The target is an Hsp20/alpha crystallin family protein from Actinomycetota, possibly a single domain of it: MMERKRSGNQDSLQRMRQEADRLLLELTGADRVLRQASPVFRPHADVYFSKAANAMIVRMDLAGIDPTHIQLEAKERVLRVRGERHDPERADKVYQQMEIDYGYFERVITLPAVIEPAKAEARYENGFLEIMLPLPAPTGSRTIPVNVKESPGQAGGGADKGVAGPASSKGGEQ

The starting binder is a nanobody, numbered sequentially along its chain: EVQLVESGGGVVQPGGSLRLSCVASRITSSNFFMAWYRQTPGNQRDWLATISSDGYPRYADSVKGRFTVSRDNAKNTVYLQMNSLRPEDTALYYCRDILFDYWGQGTLVTVSS

Structure prediction before any mutation:
């Protein structure tokens, strides 16, 4: 039943019949214990390209979240957003209808373009989290050093070019 | 919410220069991308330039070489230096905070021929 996607941590093929069966079980349990113990809700998100910024922008509906506790991680083509929406005063409530998701949330978004993670920025306002993920500068007129493999001032220790993730979240609304 | 106020517009002769300013207030973050646009009556706003939070500029081809965008983060201000102005640069000039799409009210630039 379980493919070896967990080998290595996630780690585990595609035959039509087996894939259908595996997809069903994956919806219910590569790690059934973890999924049964704590469901992770998945906030809605839009992803678009801004011509003016030369950047991918992710806009996520996160109403009612404390933005100081949002965790953002970015890599060249991946953005991961984690946090929690707390249901305050739960003991005082007898819900007659409950459709809003509470608890932990996570989105892992694969981007259609390579970005520069060190330049990413985020802001929370009006219940939305917006994350700007600039693309690398165009390959216009540039002199390319012959032996430059050294990060051009960002990845390794990053010439401290505002790694935007954590810093950009300071604009969150509380 | 962010509030943007443009200034520095006015009347100038062809070939002249102006420097526009955009002051941002009520900001909750010092790191933001700002853009300049302009608009003539009956037309959509045209993108002119963008400056990243760390000061890296980008320009539309129509203004490259004549306009320079810069910023002073201590003052939460972005500037547009416009040189070699032409009558076709006559427009209402706006700044925009790209995240959340905030706009200023605009400052008028008139280049009289």

All structures and binding effects described here are computed, and none has been measured.

What does p.Tyr102Ser do in the binder's CDR3? It is predicted to be strongly deleterious. In the starting design, our reference, Tyr102 lies against the target's Glu125 and hydrogen bonds to it. With serine, the model finds no reliable way to dock the binder. Serine still has a hydroxyl, but probably lacks both the reach and the broad surface that the ring provides.

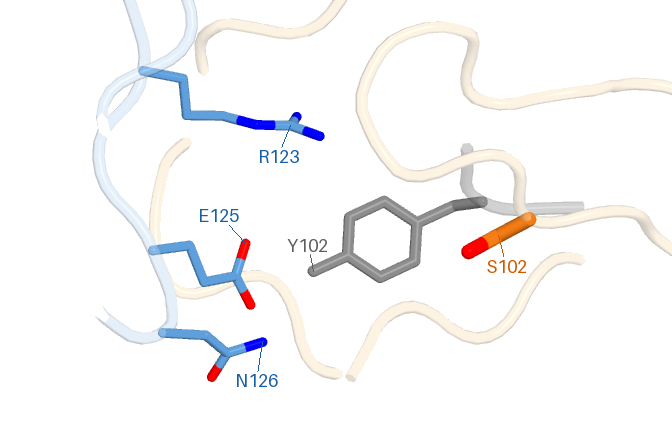
The p.Tyr102Ser swap near the target's Arg123, Glu125 and Asn126, with the old side chain in gray, the new one in orange and target residues in blue. Throughout, dashed lines are the polar contacts of just the one model drawn; some don't hold up in repeat predictions, and the text doesn't count them.

How does p.Phe100Leu fare in the same loop? Predicted binding is severely impaired. The binder's Phe100 rests on the target's Arg123, Tyr124, Glu125, Phe128 and Glu130, and its backbone hydrogen bonds to Glu130. The leucine variant has no dependable placement, which suggests that hydrophobicity alone cannot replace a flat ring on this stretch of strands.

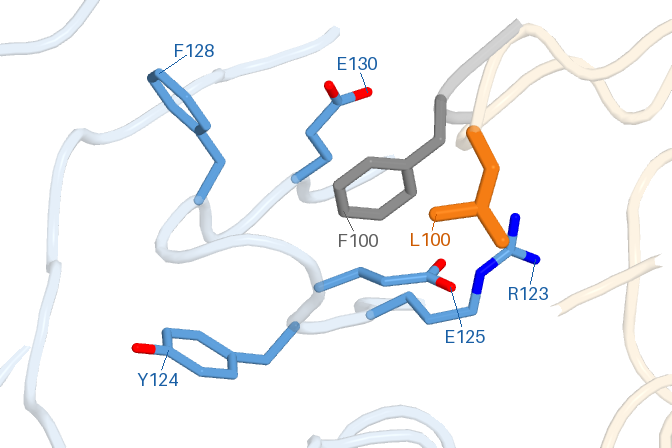
The p.Phe100Leu swap laid onto the reference pose, with the target's Arg123, Tyr124, Glu125, Phe128 and Glu130.

What happens with p.Ser53His/p.Asp54Thr/p.Leu99Trp/p.Phe100His, spanning CDR2 and CDR3? The modelled interface deteriorates sharply. In the reference, the binder's Ser53 hydrogen bonds to the target's Glu121, while Asp54 has no lasting contact. The binder's Leu99 sits against the target's Ile57, Arg123 and Met132, with a backbone hydrogen bond to Arg123. The variant alters these positions along with the Phe100 ring and cannot be docked reliably, so no single swap can be blamed.

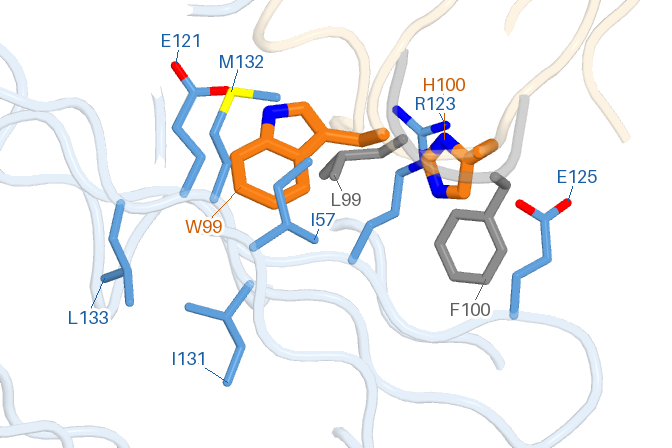
The p.Leu99Trp/p.Phe100His swaps laid onto the reference pose, with target residues including Ile57, Arg123, Glu125 and Met132.

What about p.Ser29Phe in CDR1? This swap is predicted to be highly deleterious. The binder's Ser29 only grazes the target's Arg123. Phenylalanine gains no stable contact there, and the binder shifts on the target. Perhaps the ring is hard to accommodate in the original arrangement, though the contacts alone do not explain so large a loss.

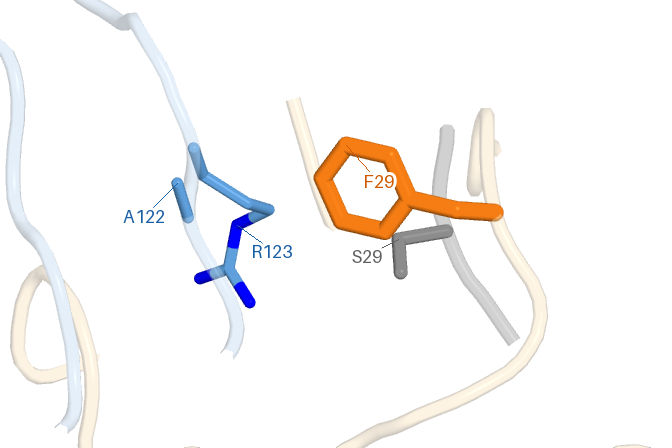
The p.Ser29Phe swap near the target's Ala122 and Arg123, with the old binder laid onto the new pose.

How does the interface respond to p.Ile98Met in CDR3? It deteriorates in the model. The binder's Ile98 nestles against the target's Ala52, Ala53 and Met132. Methionine keeps only Ala52, and the neighboring Leu99 loses touch with the target's Ile57. A compact, branched side chain seems to suit this nonpolar patch better than a long, flexible one.

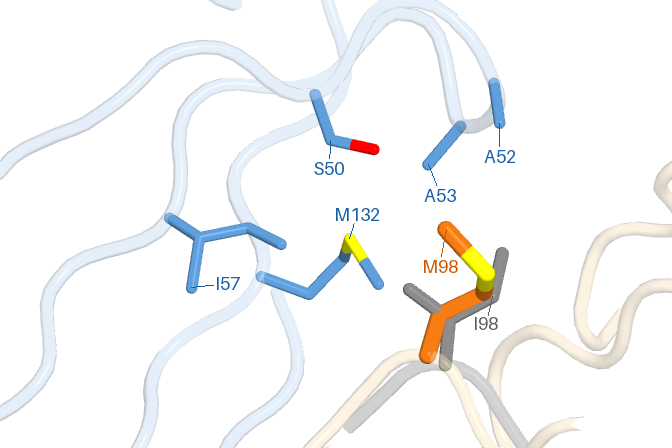
The p.Ile98Met swap with the target's Ser50, Ala52, Ala53, Ile57 and Met132.

What comes of p.Thr28Phe/p.Ser29Phe/p.Phe33Tyr/p.Phe100Tyr? The set is predicted to impair binding greatly. The binder's Thr28 has no steady partner in the reference, whereas Phe33 leans on the target's Ala53, Met132 and Pro134. The variant adds two rings to CDR1, puts hydroxyls on two existing rings and yields no trustworthy pose. Since p.Ser29Phe is already damaging alone, this says little about either tyrosine.

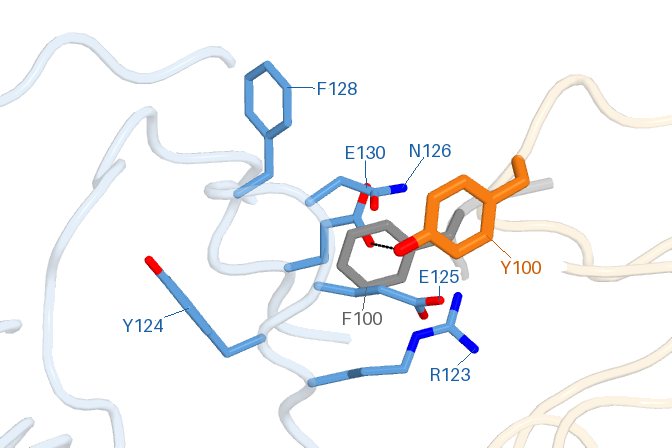
The p.Phe100Tyr swap with target residues including Arg123, Tyr124, Glu125, Phe128 and Glu130.

What is the effect of p.Ser29Gly? It is predicted to be neutral, and the reference stays as it is. Glycine gives up the faint contact with the target's Arg123 at no evident cost. The serine side chain thus appears to contribute little, and the trouble with phenylalanine more likely comes from added bulk.

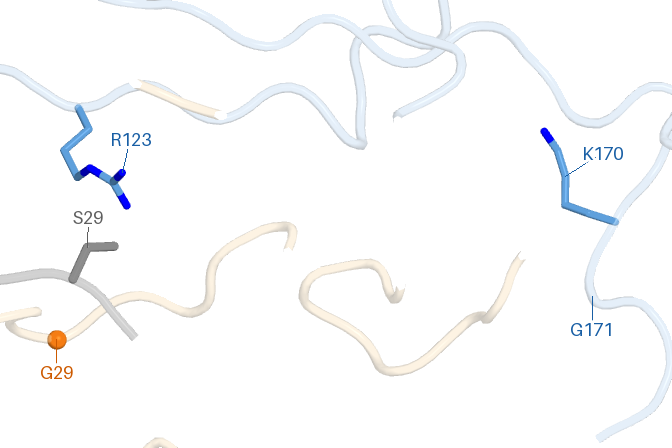
The p.Ser29Gly swap with the target's Arg123, Lys170 and Gly171.

Back in CDR3, what does p.Ile98Phe do? The modelled interface deteriorates badly. Where isoleucine fits against the target's Ala52, Ala53 and Met132, phenylalanine leaves the binder without a convincing placement. Together with the methionine result, this points to a space that is selective about shape and probably too tight for a rigid ring.

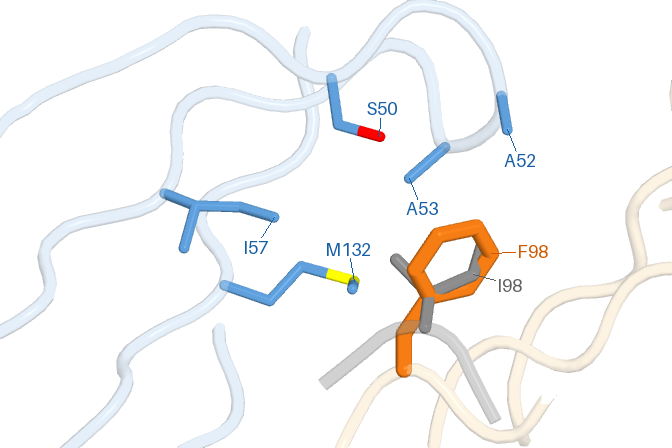
The p.Ile98Phe swap laid onto the reference pose, with target residues including Ala52, Ala53 and Met132.

And p.Leu99Ile, one position along? The prediction is strongly deleterious. The binder's Leu99 meets the target's Ile57, Arg123 and Met132, but its isomer cannot be docked with any certainty. Isoleucine branches at the carbon next to the backbone, which may crowd the target's strand or put the side chain's bulk too far from its partners.

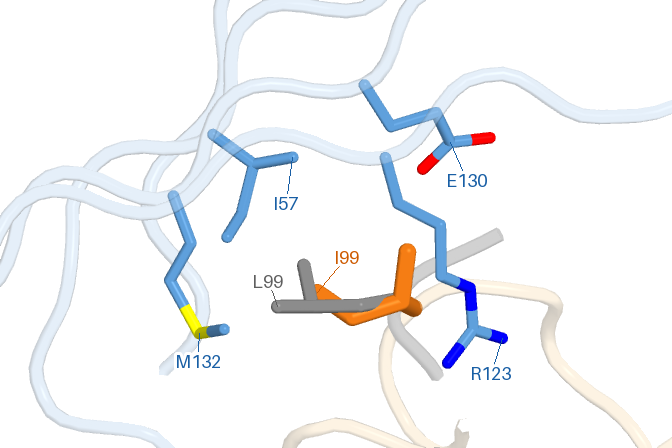
The p.Leu99Ile swap with the target's Ile57, Arg123, Glu130 and Met132.

How does p.Phe100Pro turn out? It is predicted to impair binding severely, and no reliable pose emerges. Proline removes the aromatic surface that covers the target's Arg123, Tyr124, Glu125, Phe128 and Glu130. It also restricts the loop and lacks a backbone NH, so the hydrogen bond to Glu130 may suffer too.

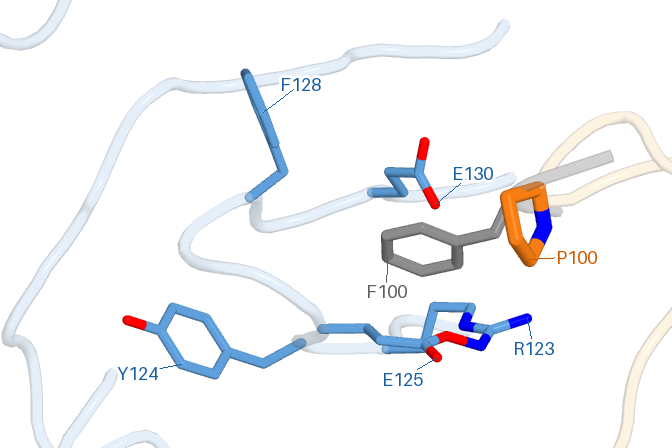
The p.Phe100Pro swap with the target's Arg123, Tyr124, Glu125, Phe128 and Glu130.

What does p.Leu99Phe bring? It is predicted to be beneficial, and this variant becomes the reference. Like leucine, phenylalanine contacts the target's Arg123 and Met132. It gives up Ile57 and the backbone hydrogen bond to Arg123, but gains Glu121, Ala122 and Glu130. Wider coverage of the strands plausibly outweighs those losses, since even charged residues offer nonpolar stems for a ring to lie on. Phenylalanine also shares leucine's unbranched first carbon, which isoleucine lacks.

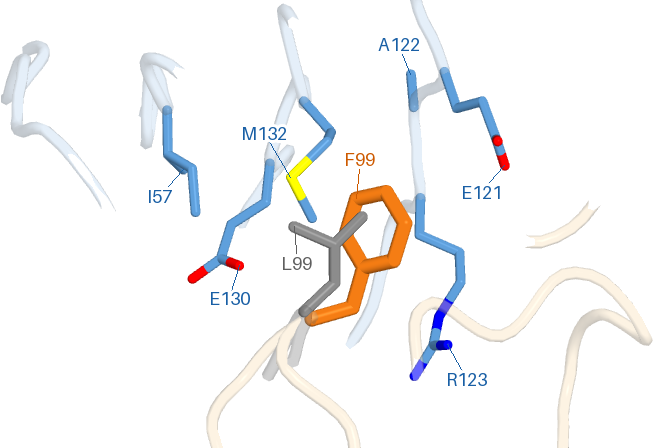
The p.Leu99Phe swap with the target's Ile57, Glu121, Ala122, Arg123, Glu130 and Met132.

With Phe99 in place, what does p.Ser29Val/p.Phe32Leu/p.Ser53Thr/p.Phe100Glu do? The modelled interface deteriorates steeply. In this reference, the binder's Ser29 rests against the target's Arg123, Phe32 brushes the same residue, and Ser53 still hydrogen bonds to Glu121. The variant has no credible docking. Replacing the Phe100 ring with a negative charge near the target's Glu125 and Glu130 is a likely culprit, but the swaps cannot be separated.

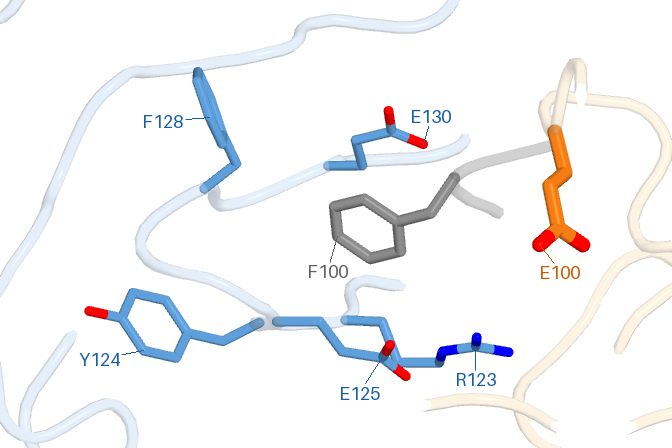
The p.Phe100Glu swap laid onto the reference pose, with the target's Arg123, Tyr124, Glu125, Phe128 and Glu130.

What about p.Asp54Gly in CDR2? Predicted binding is essentially unchanged, so the swap is not kept. The binder's Asp54 places a negative charge close to the target's Glu121, while glycine makes only glancing contact with it. Removing a like charge might be expected to help, but any relief appears too small to register on its own.

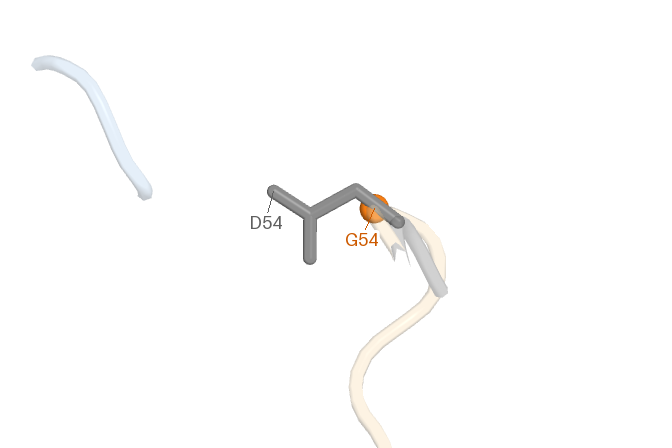
The p.Asp54Gly swap, with no target residue near enough to be drawn.

How does p.Asp97Gly play out in CDR3? It is predicted to be highly deleterious. The binder's Asp97 forms a salt bridge with the target's Arg123, and with glycine the model cannot settle on a pose. That charge pair probably anchors the loop, although glycine's extra flexibility could also contribute to the loss.

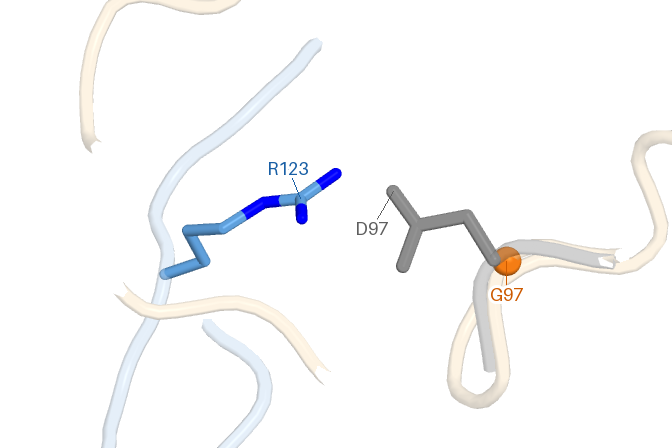
The p.Asp97Gly swap laid onto the reference pose, with the target's Arg123.

What follows from p.Tyr56Asp in CDR2? The modelled interface improves, and the new reference carries both Asp56 and Phe99. The binder's Tyr56 only skims the target's Lys119 and Ala137, whereas aspartate forms a salt bridge with Lys119. A complementary charge seems more useful beside this loop lysine than a loosely placed ring.

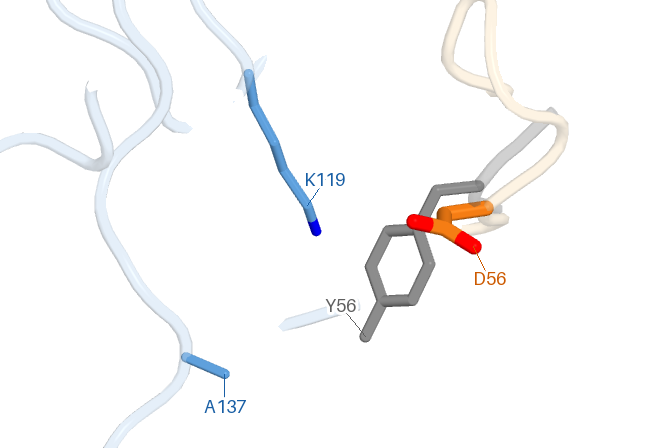
The p.Tyr56Asp swap with the target's Lys119 and Ala137.

What does p.Phe33Tyr/p.Ser53Gly/p.Asp54Gly/p.Ile98Leu do across the three CDRs? The combination is predicted to improve binding, and all of it is carried forward. The binder's Tyr33 keeps phenylalanine's contacts with the target's Ala53 and Met132 and adds Glu121. In CDR2, Gly53 and Gly54 both hydrogen bond to Glu121 through their backbones, replacing the serine's bond and the aspartate's nearby like charge. The binder's Leu98 holds on to the target's Ala52 and Ala53 but loses Met132.

The glycines may let the loop wrap more closely around Glu121. Still, no swap can take the credit: p.Asp54Gly alone was neutral in an earlier reference, and the others were never tried singly.

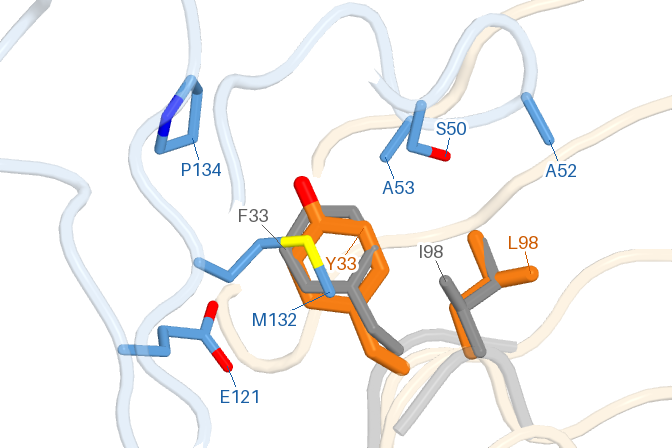
The p.Ile98Leu/p.Phe33Tyr swaps near target residues including Ala52, Ala53, Glu121 and Met132, with the old binder laid onto the new pose.

This last variant, p.Phe33Tyr/p.Ser53Gly/p.Asp54Gly/p.Tyr56Asp/p.Ile98Leu/p.Leu99Phe relative to the start, is the best overall. It has a confidently modelled interface and is predicted to bind far better than the starting design.

Its sequence is: EVQLVESGGGVVQPGGSLRLSCVASRITSSNFYMAWYRQTPGNQRDWLATISGGGDPRYADSVKGRFTVSRDNAKNTVYLQMNSLRPEDTALYYCRDLFFDYWGQGTLVTVSS

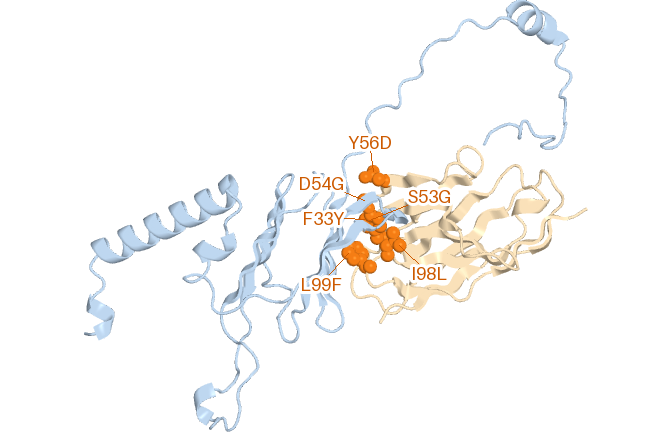
The whole final complex, with the target in pale blue, the binder in pale orange and side chains that differ from the start as orange spheres.

For this target, the predictions favor a CDR3 that covers the strands around Arg123, Glu130 and Met132. In the binder, that means aspartate at 97 to pair with the target's Arg123, phenylalanines at 99 and 100 for broad coverage, and tyrosine at 102 to reach the target's Glu125. Binder position 98 suits a compact, branched aliphatic residue against the target's helical Ala52 and Ala53. The binder's Trp47, Thr50 and Arg58 also hold that helix, the latter two through hydrogen bonds to its backbone, though none of them was varied.

Outside CDR3, the predictions favor a negative charge at binder position 56, facing the target's Lys119. They also favor Tyr33, Gly53 and Gly54 around the target's Glu121, as a set with Leu98. In the binder, they argue against a bulky ring at 29, methionine or phenylalanine at 98, isoleucine at 99, and giving up the charge at 97 or the rings at 100 and 102.